Interviewer: The target is the regulatory protein RecX: MKELRQQAIRLLARREHTHAELRKKLEGEGTTAEIDAVLADLAGCGLLSDERATASYLRGHGARFGAARLKQTLRAKGVDADTIAAGLENAELPGELERARAIWQRKFRTAPRDPHEWARQVRFLQSRGFSVDVIRRLLKGQDPE

The starting minibinder is: SVDELFDEFVKLAKDGASKEKIAESAEKIRGAMKAGLVTQDKFMSLIRRTVAAGKNALAVKLLDIWKYVNKGKIKEEEKVLEEIKAS

Co-folded model of the target and the binder:
Amino acid sequence: MKELRQQAIRLLARREHTHAELRKKLEGEGTTAEIDAVLADLAGCGLLSDERATASYLRGHGARFGAARLKQTLRAKGVDADTIAAGLENAELPGELERARAIWQRKFRTAPRDPHEWARQVRFLQSRGFSVDVIRRLLKGQDPE
Amino acid sequence: SVDELFDEFVKLAKDGASKEKIAESAEKIRGAMKAGLVTQDKFMSLIRRTVAAGKNALAVKLLDIWKYVNKGKIKEEEKVLEEIKAS
């Protein structure tokens, strides 16, 4: 039990974790009841918080992805929809178009010269979670809707 | 100040100071907690710094003190400080 608490604190000292992330990392280190007790203690003292883990994730990664990818990742980390929505609202990220432009400038630097390059750039930005509407605005809407 | 107090505690822990010196510093931190001077963010920073110094067991003791202070369990607070001295 002391070892389980020490391991949990060691993980949280490295970075924020969601409840689901920390539980998953502690699987095999103790019984379900022991893990539940550790998670409850850490949440009760405020060291474990889905809200802070969401904010921390968005601070570190929010500028690199569109909203769809950020939501997908946070859902995979076990964060509920209301906490995700609040986190995105509170993160004060640059607008999605501005984020897409920054990533595009770093990756490609130049506007697409032909339809094949245009498709490649669109596909890349979609893989980062940007909406078709945002991508069209960035590339001046040359894509047929 | 709270920051100076935390710096002193982490230095004592990192340098392997006597258990008595570490417990004395922890008691000062407990006092700052009871006075309302330690925010949750500062407390988390102290925990992270204590773990970074390689003192996971001591970090658990600080967590226990924080928990008991927030619950007003004075005898339990004092017991944790005695455990630090006995370690």

Designer: All the structures and binding effects here come from computation, not measurement.

Interviewer: Should I prioritize Asp64Gln when choosing which binders to make?

Designer: No, predicted binding falls. Asp64, on the binder's fourth helix, forms a salt bridge with the target's Arg5. Glutamine has no charge to offer, which may be why the variant finds no reliable placement.

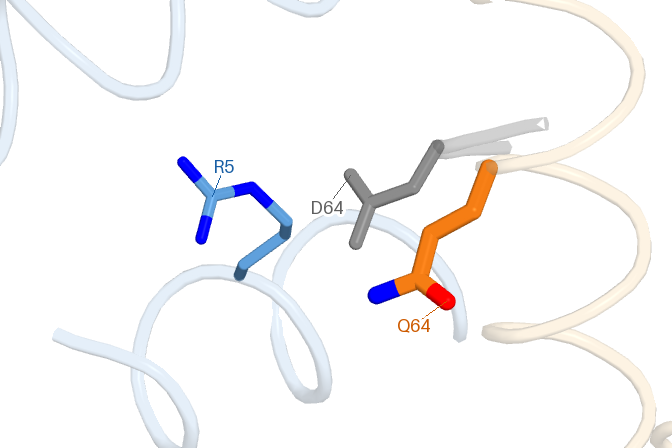
Asp64Gln beside target Arg5, with the old side chain gray, the new one orange and the target's residues blue. Here and below, any dashes link polar atoms that lie close in one sampled model; only those that persist from model to model count as bonds in the text.

Interviewer: Does Met44Trp improve binding?

Designer: No, it's predicted to be roughly neutral. Met44, on the binder's third helix, rests against target Leu47 and Arg52. Tryptophan instead touches target Cys45, Gly46 and Leu47 and hydrogen-bonds to the Gly46 backbone, while binder Trp66 loses its packing against Cys45. Gains and losses may cancel, and the start remains the running best.

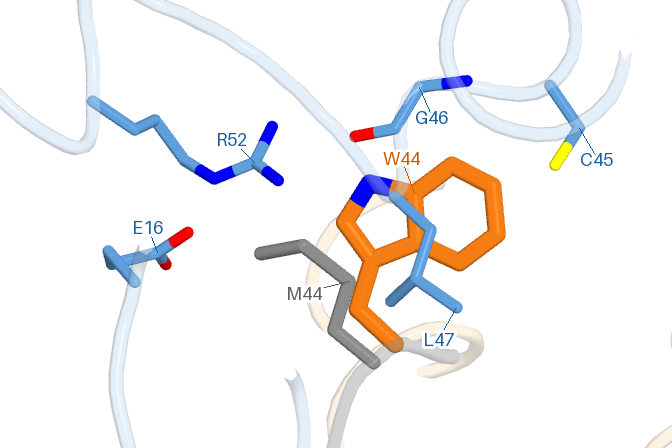
Met44Trp with target Cys45, Gly46, Leu47 and Arg52.

Interviewer: How would you categorise Arg48Tyr?

Designer: Affinity-reducing, as modelled. Arg48, on the binder's third helix, pairs with target Glu16, touches Ala13 and hydrogen-bonds to the Leu12 backbone. Tyrosine yields no dependable complex, plausibly because the charge pairing goes.

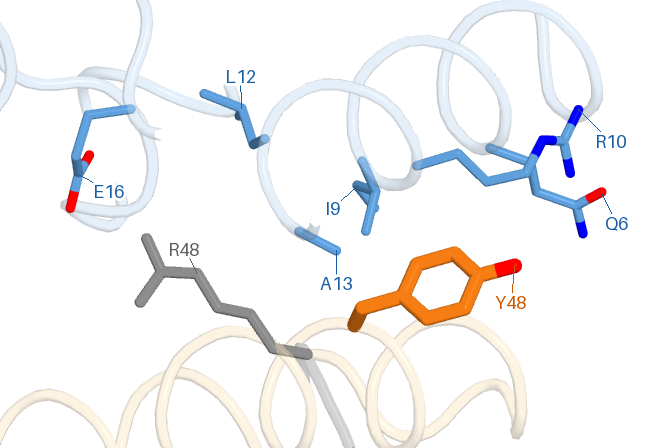
Arg48Tyr with target Leu12, Ala13 and Glu16.

Interviewer: Would you expect Asn56Gly to help the binder engage?

Designer: No, I'd expect it to hinder engagement. Asn56, early in the binder's fourth helix, lies against target Gln6. With glycine the docking is uncertain; removing the side chain may both cost that contact and loosen the helix.

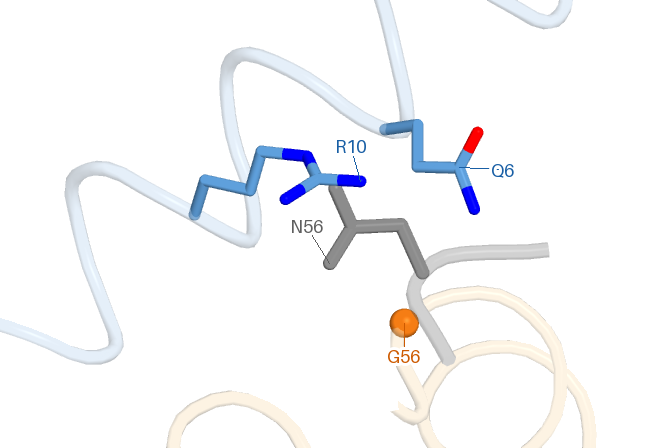
Asn56Gly with target Gln6 and Arg10.

Interviewer: Is Asp64Glu one to prioritize?

Designer: No, computed binding drops, with no clear bound arrangement. Glutamate keeps the charge but is one carbon longer, which suggests that the bridge to target Arg5 depends on reach as well.

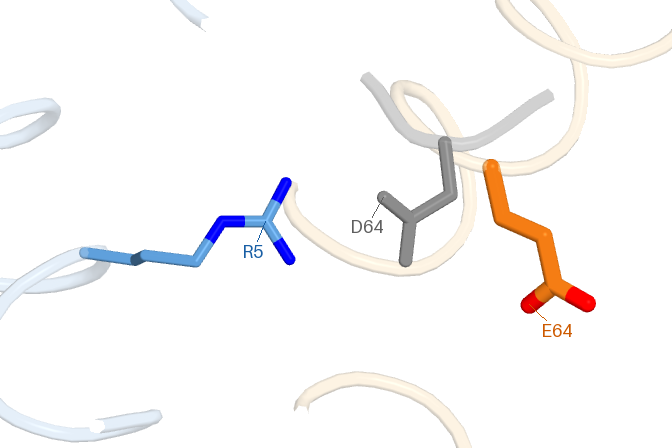
Asp64Glu laid onto the earlier design's pose, near target Arg5.

Interviewer: Does Arg30Tyr improve binding?

Designer: No, it makes predicted binding worse. Arg30, on the binder's second helix, has no consistent contact with the target, and the variant can't be placed reliably. The contacts don't explain this result.

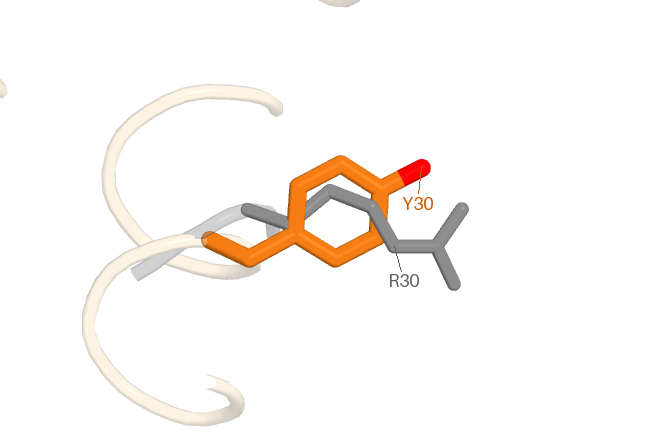
Arg30Tyr, with no target residue close enough to draw.

Interviewer: Which category does Val60Tyr fall into?

Designer: Affinity-reducing, by prediction. Val60, on the binder's fourth helix, nestles against Gln6 and Ile9 on a target helix. The tyrosine variant has no settled position, perhaps because the ring needs more room than there is.

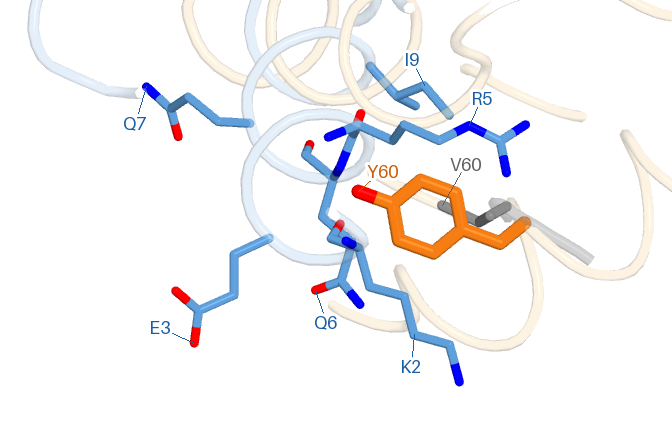
Val60Tyr laid onto the earlier design's pose, near target Arg5, Gln6 and Ile9.

Interviewer: Should Arg48Trp help engagement?

Designer: No, it's expected to hinder it, and no convincing complex emerges. Like tyrosine, tryptophan cannot form arginine's salt bridge with target Glu16, and aromatic bulk seems to be no substitute.

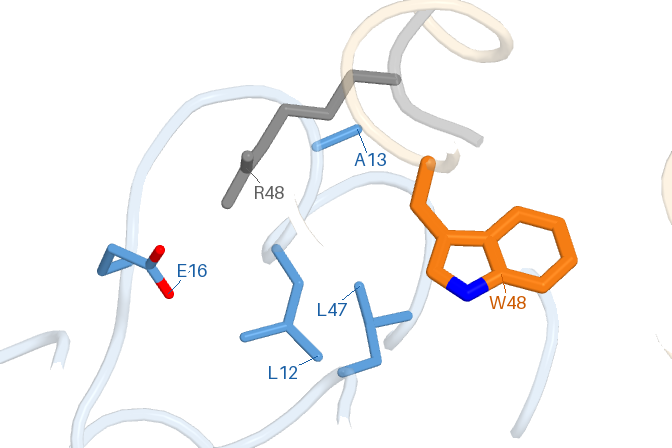
Arg48Trp with target Leu12, Ala13 and Glu16.

Interviewer: Would you prioritize Met44Asp?

Designer: No, modelled binding falls and the new contacts are unresolved. Aspartate might seem a partner for target Arg52, but it is probably too short and polar to replace methionine's packing there and against target Leu47.

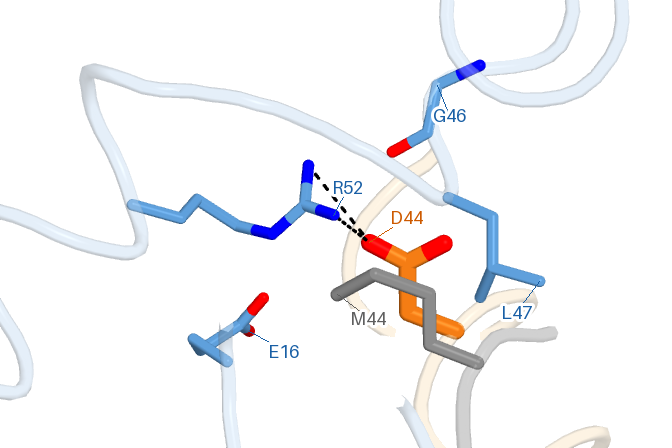
Met44Asp with target Glu16, Leu47 and Arg52.

Interviewer: Is binding any better with Gln40Pro?

Designer: No, it's computed to be worse. Gln40, early in the binder's third helix, touches Gly46 in a target loop. Proline leaves the placement in doubt; its rigid ring may lose that contact or disturb the local backbone.

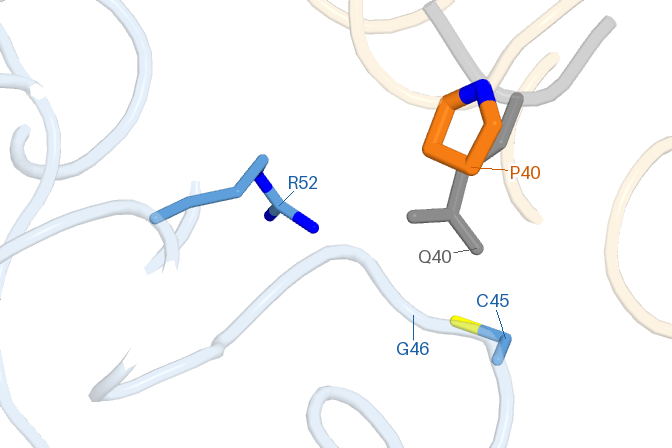
Gln40Pro with target Cys45, Gly46 and Arg52.

Interviewer: How do you classify Arg48Ala?

Designer: As affinity-reducing in the predictions, with no trustworthy docking. Alanine is too small to crowd anything, so the likely problem shared by these Arg48 swaps is losing arginine's own interactions, such as the bridge to target Glu16.

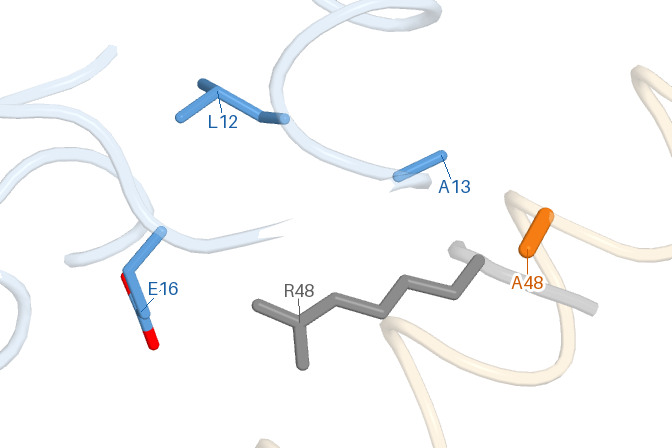
Arg48Ala with target Leu12, Ala13 and Glu16.

Interviewer: Would Trp66Asn help the binder engage?

Designer: No, engagement is predicted to suffer. Trp66, on the binder's fourth helix, covers target Cys45 and hydrogen-bonds to its backbone. Asparagine gives no definite complex. It can donate a hydrogen bond, but probably lacks the reach and surface.

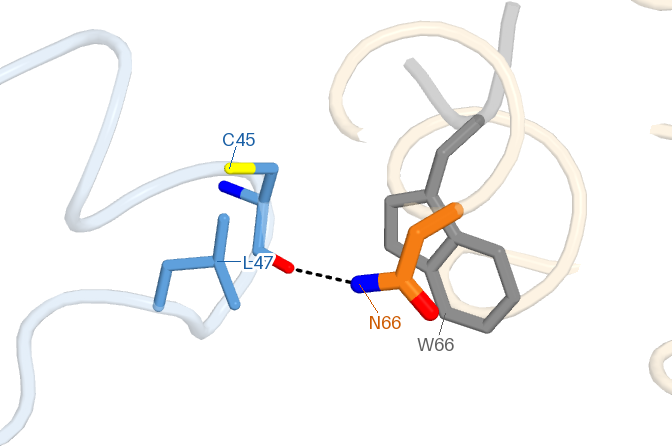
Trp66Asn with target Cys45 and Leu47.

Interviewer: Does Ile47Ala deserve priority?

Designer: No, expected binding declines. Ile47, on the binder's third helix, only grazes target Ile9 and Leu47, yet alanine leaves the binding mode unclear. Such light contacts hardly explain that, though isoleucine's bulk may support its neighbours.

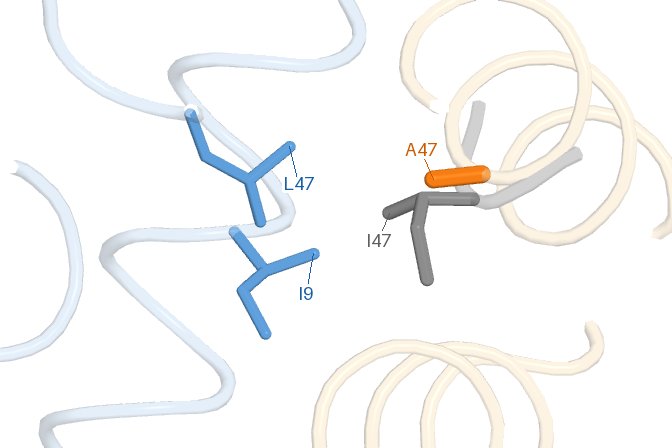
Ile47Ala with target Ile9 and Leu47.

Interviewer: Does Lys67Glu strengthen binding?

Designer: No, it weakens it in the model. Lys67, on the binder's fourth helix, sits near the similarly positive target Arg5, so reversing the charge looks attractive. Yet no firm placement results. Perhaps glutamate is repelled by target Asp41 nearby.

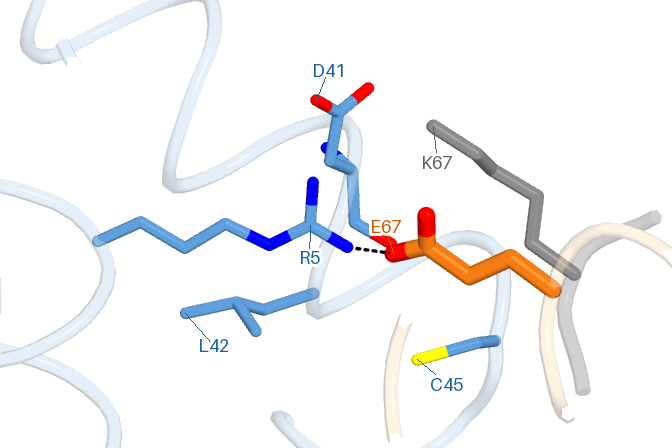
Lys67Glu with target Arg5, Asp41 and Cys45.

Interviewer: What category fits Asp64Pro?

Designer: Affinity-reducing, as computed, with the complex poorly defined. Proline cannot make the salt bridge to target Arg5, and it probably distorts the binder's fourth helix too.

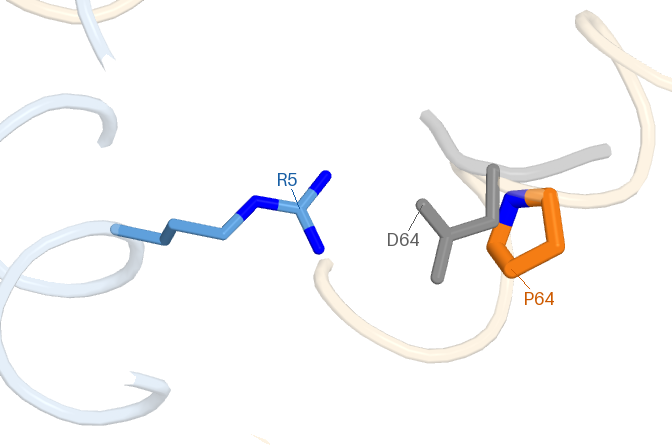
Asp64Pro laid onto the earlier design's pose, near target Arg5.

Interviewer: Would you expect Met44Arg to help?

Designer: Yes, it's predicted to help greatly, and this becomes the running best. Arginine keeps methionine's contacts with target Leu47 and Arg52, despite sharing the latter's charge. Binder Ile47 now settles against target Leu47, while binder Val60 loses contact with target Ile9. Those shifts don't fully explain so large a gain. A long, flexible chain may preserve the packing while its positive tip suits nearby target Glu16, which would also fit aspartate's poor showing.

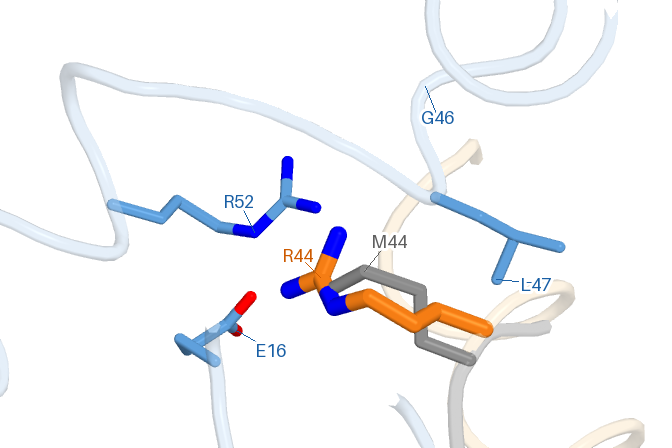
Met44Arg with target Glu16, Leu47 and Arg52.

Interviewer: With Arg44 in place, should I prioritize Val60Phe?

Designer: No, predicted binding falls sharply, so valine stays. In the running best it sits against target Arg5 and Gln6, whereas phenylalanine gives no credible docking. Together with tyrosine's result, that suggests a space too tight for an aromatic ring.

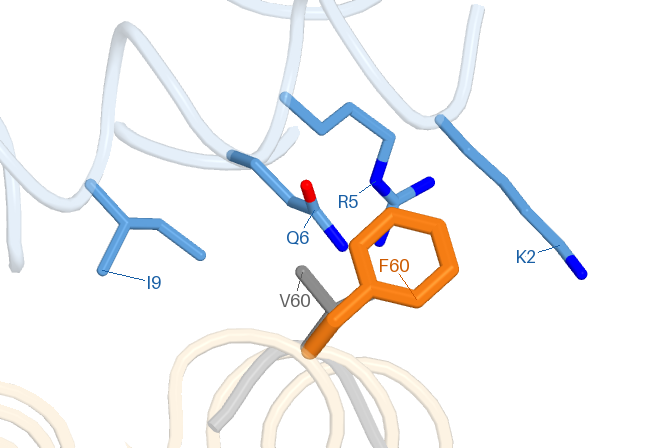
Val60Phe with target Arg5, Gln6 and Ile9.

Interviewer: Does Asn56Thr improve binding?

Designer: Yes, in the predictions, and it joins Arg44 in the running best. Threonine touches target Gln6 just as asparagine does, so the contacts don't show why. Its compact, branched side chain may fit more snugly, where glycine offers none at all.

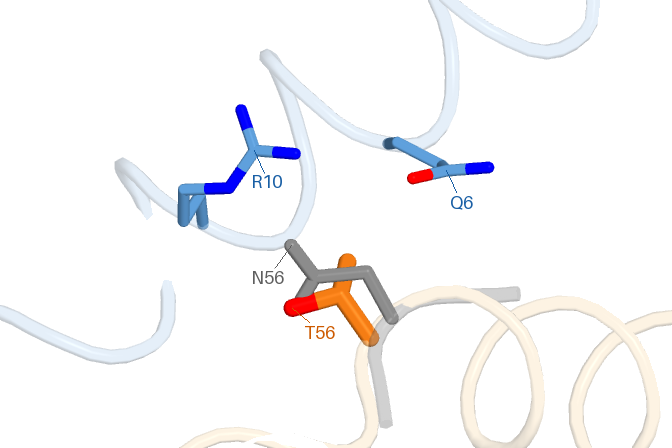
Asn56Thr with target Gln6 and Arg10.

Interviewer: How would you categorise this round's swap, Leu63Phe?

Designer: Affinity-enhancing, as modelled, and it is carried forward. Leu63, on the binder's fourth helix, contacts target Ile9 and Cys45. Phenylalanine keeps both and also reaches target Asp41, Leu42 and Leu47, apparently filling a largely hydrophobic patch more completely. Around it, binder Phe43 meets target Leu47, binder Lys67 meets target Cys45, and binder Trp66 regains its hydrogen bond to the Cys45 backbone. Binder Arg48 gives up its hydrogen bond to target Leu12.

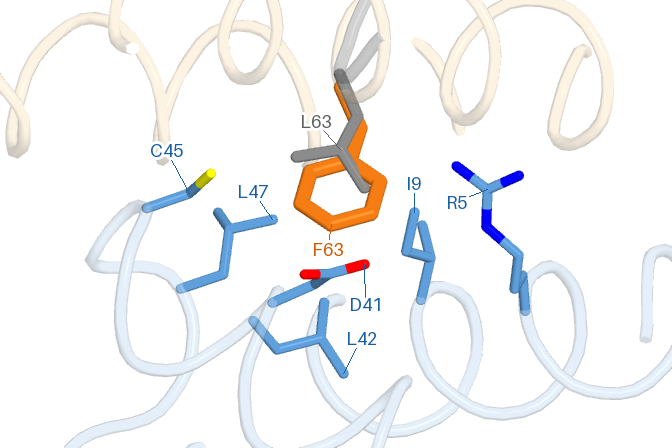
Leu63Phe with target Ile9, Asp41, Leu42, Cys45 and Leu47.

Interviewer: Which design comes out best overall?

Designer: Met44Arg/Asn56Thr/Leu63Phe, which is predicted to bind far better than the start and has a confidently modelled interface. Its sequence is: SVDELFDEFVKLAKDGASKEKIAESAEKIRGAMKAGLVTQDKFRSLIRRTVAAGKTALAVKLFDIWKYVNKGKIKEEEKVLEEIKAS

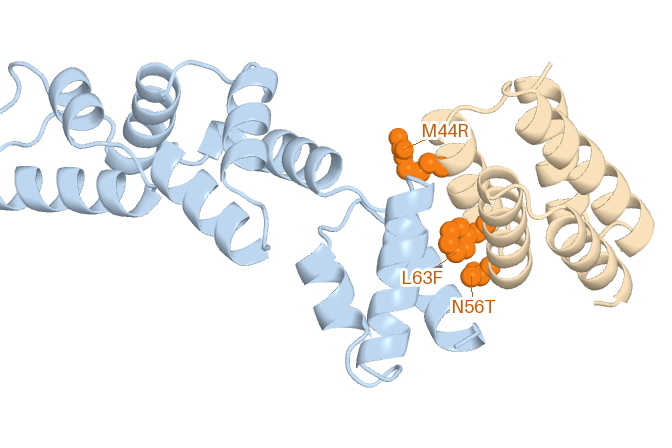
The whole final complex, with the target pale blue, the binder pale orange and the Met44Arg/Asn56Thr/Leu63Phe side chains as orange spheres.

Interviewer: What does RecX want from a binder, then?

Designer: The predictions favor a hydrophobic centre with charge pairs around it. In the centre, an aromatic ring at binder position 63 covers target Ile9, Leu42, Cys45 and Leu47. Binder Phe43 and Ile47 also lean on target Leu47, and binder Trp66 supplies both packing and a hydrogen bond at target Cys45.

Around that, they favor arginines at binder positions 44 and 48, both of which form salt bridges with target Glu16 in the final design. Binder Asp64 pairs with target Arg5, and binder Lys67 with target Asp41. Along the target's first helix, compact side chains suit the binder: Thr56 against Gln6, Val60 against Arg5, Gln6 and Ile9, and Val51 against Ala13.

On the binder, the predictions argue against aromatic rings at 48 or 60, negative charges at 44 or 67, and proline at 40 or 64. They also disfavor tyrosine at 30, much smaller side chains at 47, 48, 56 or 66, and even lengthening Asp64 to glutamate.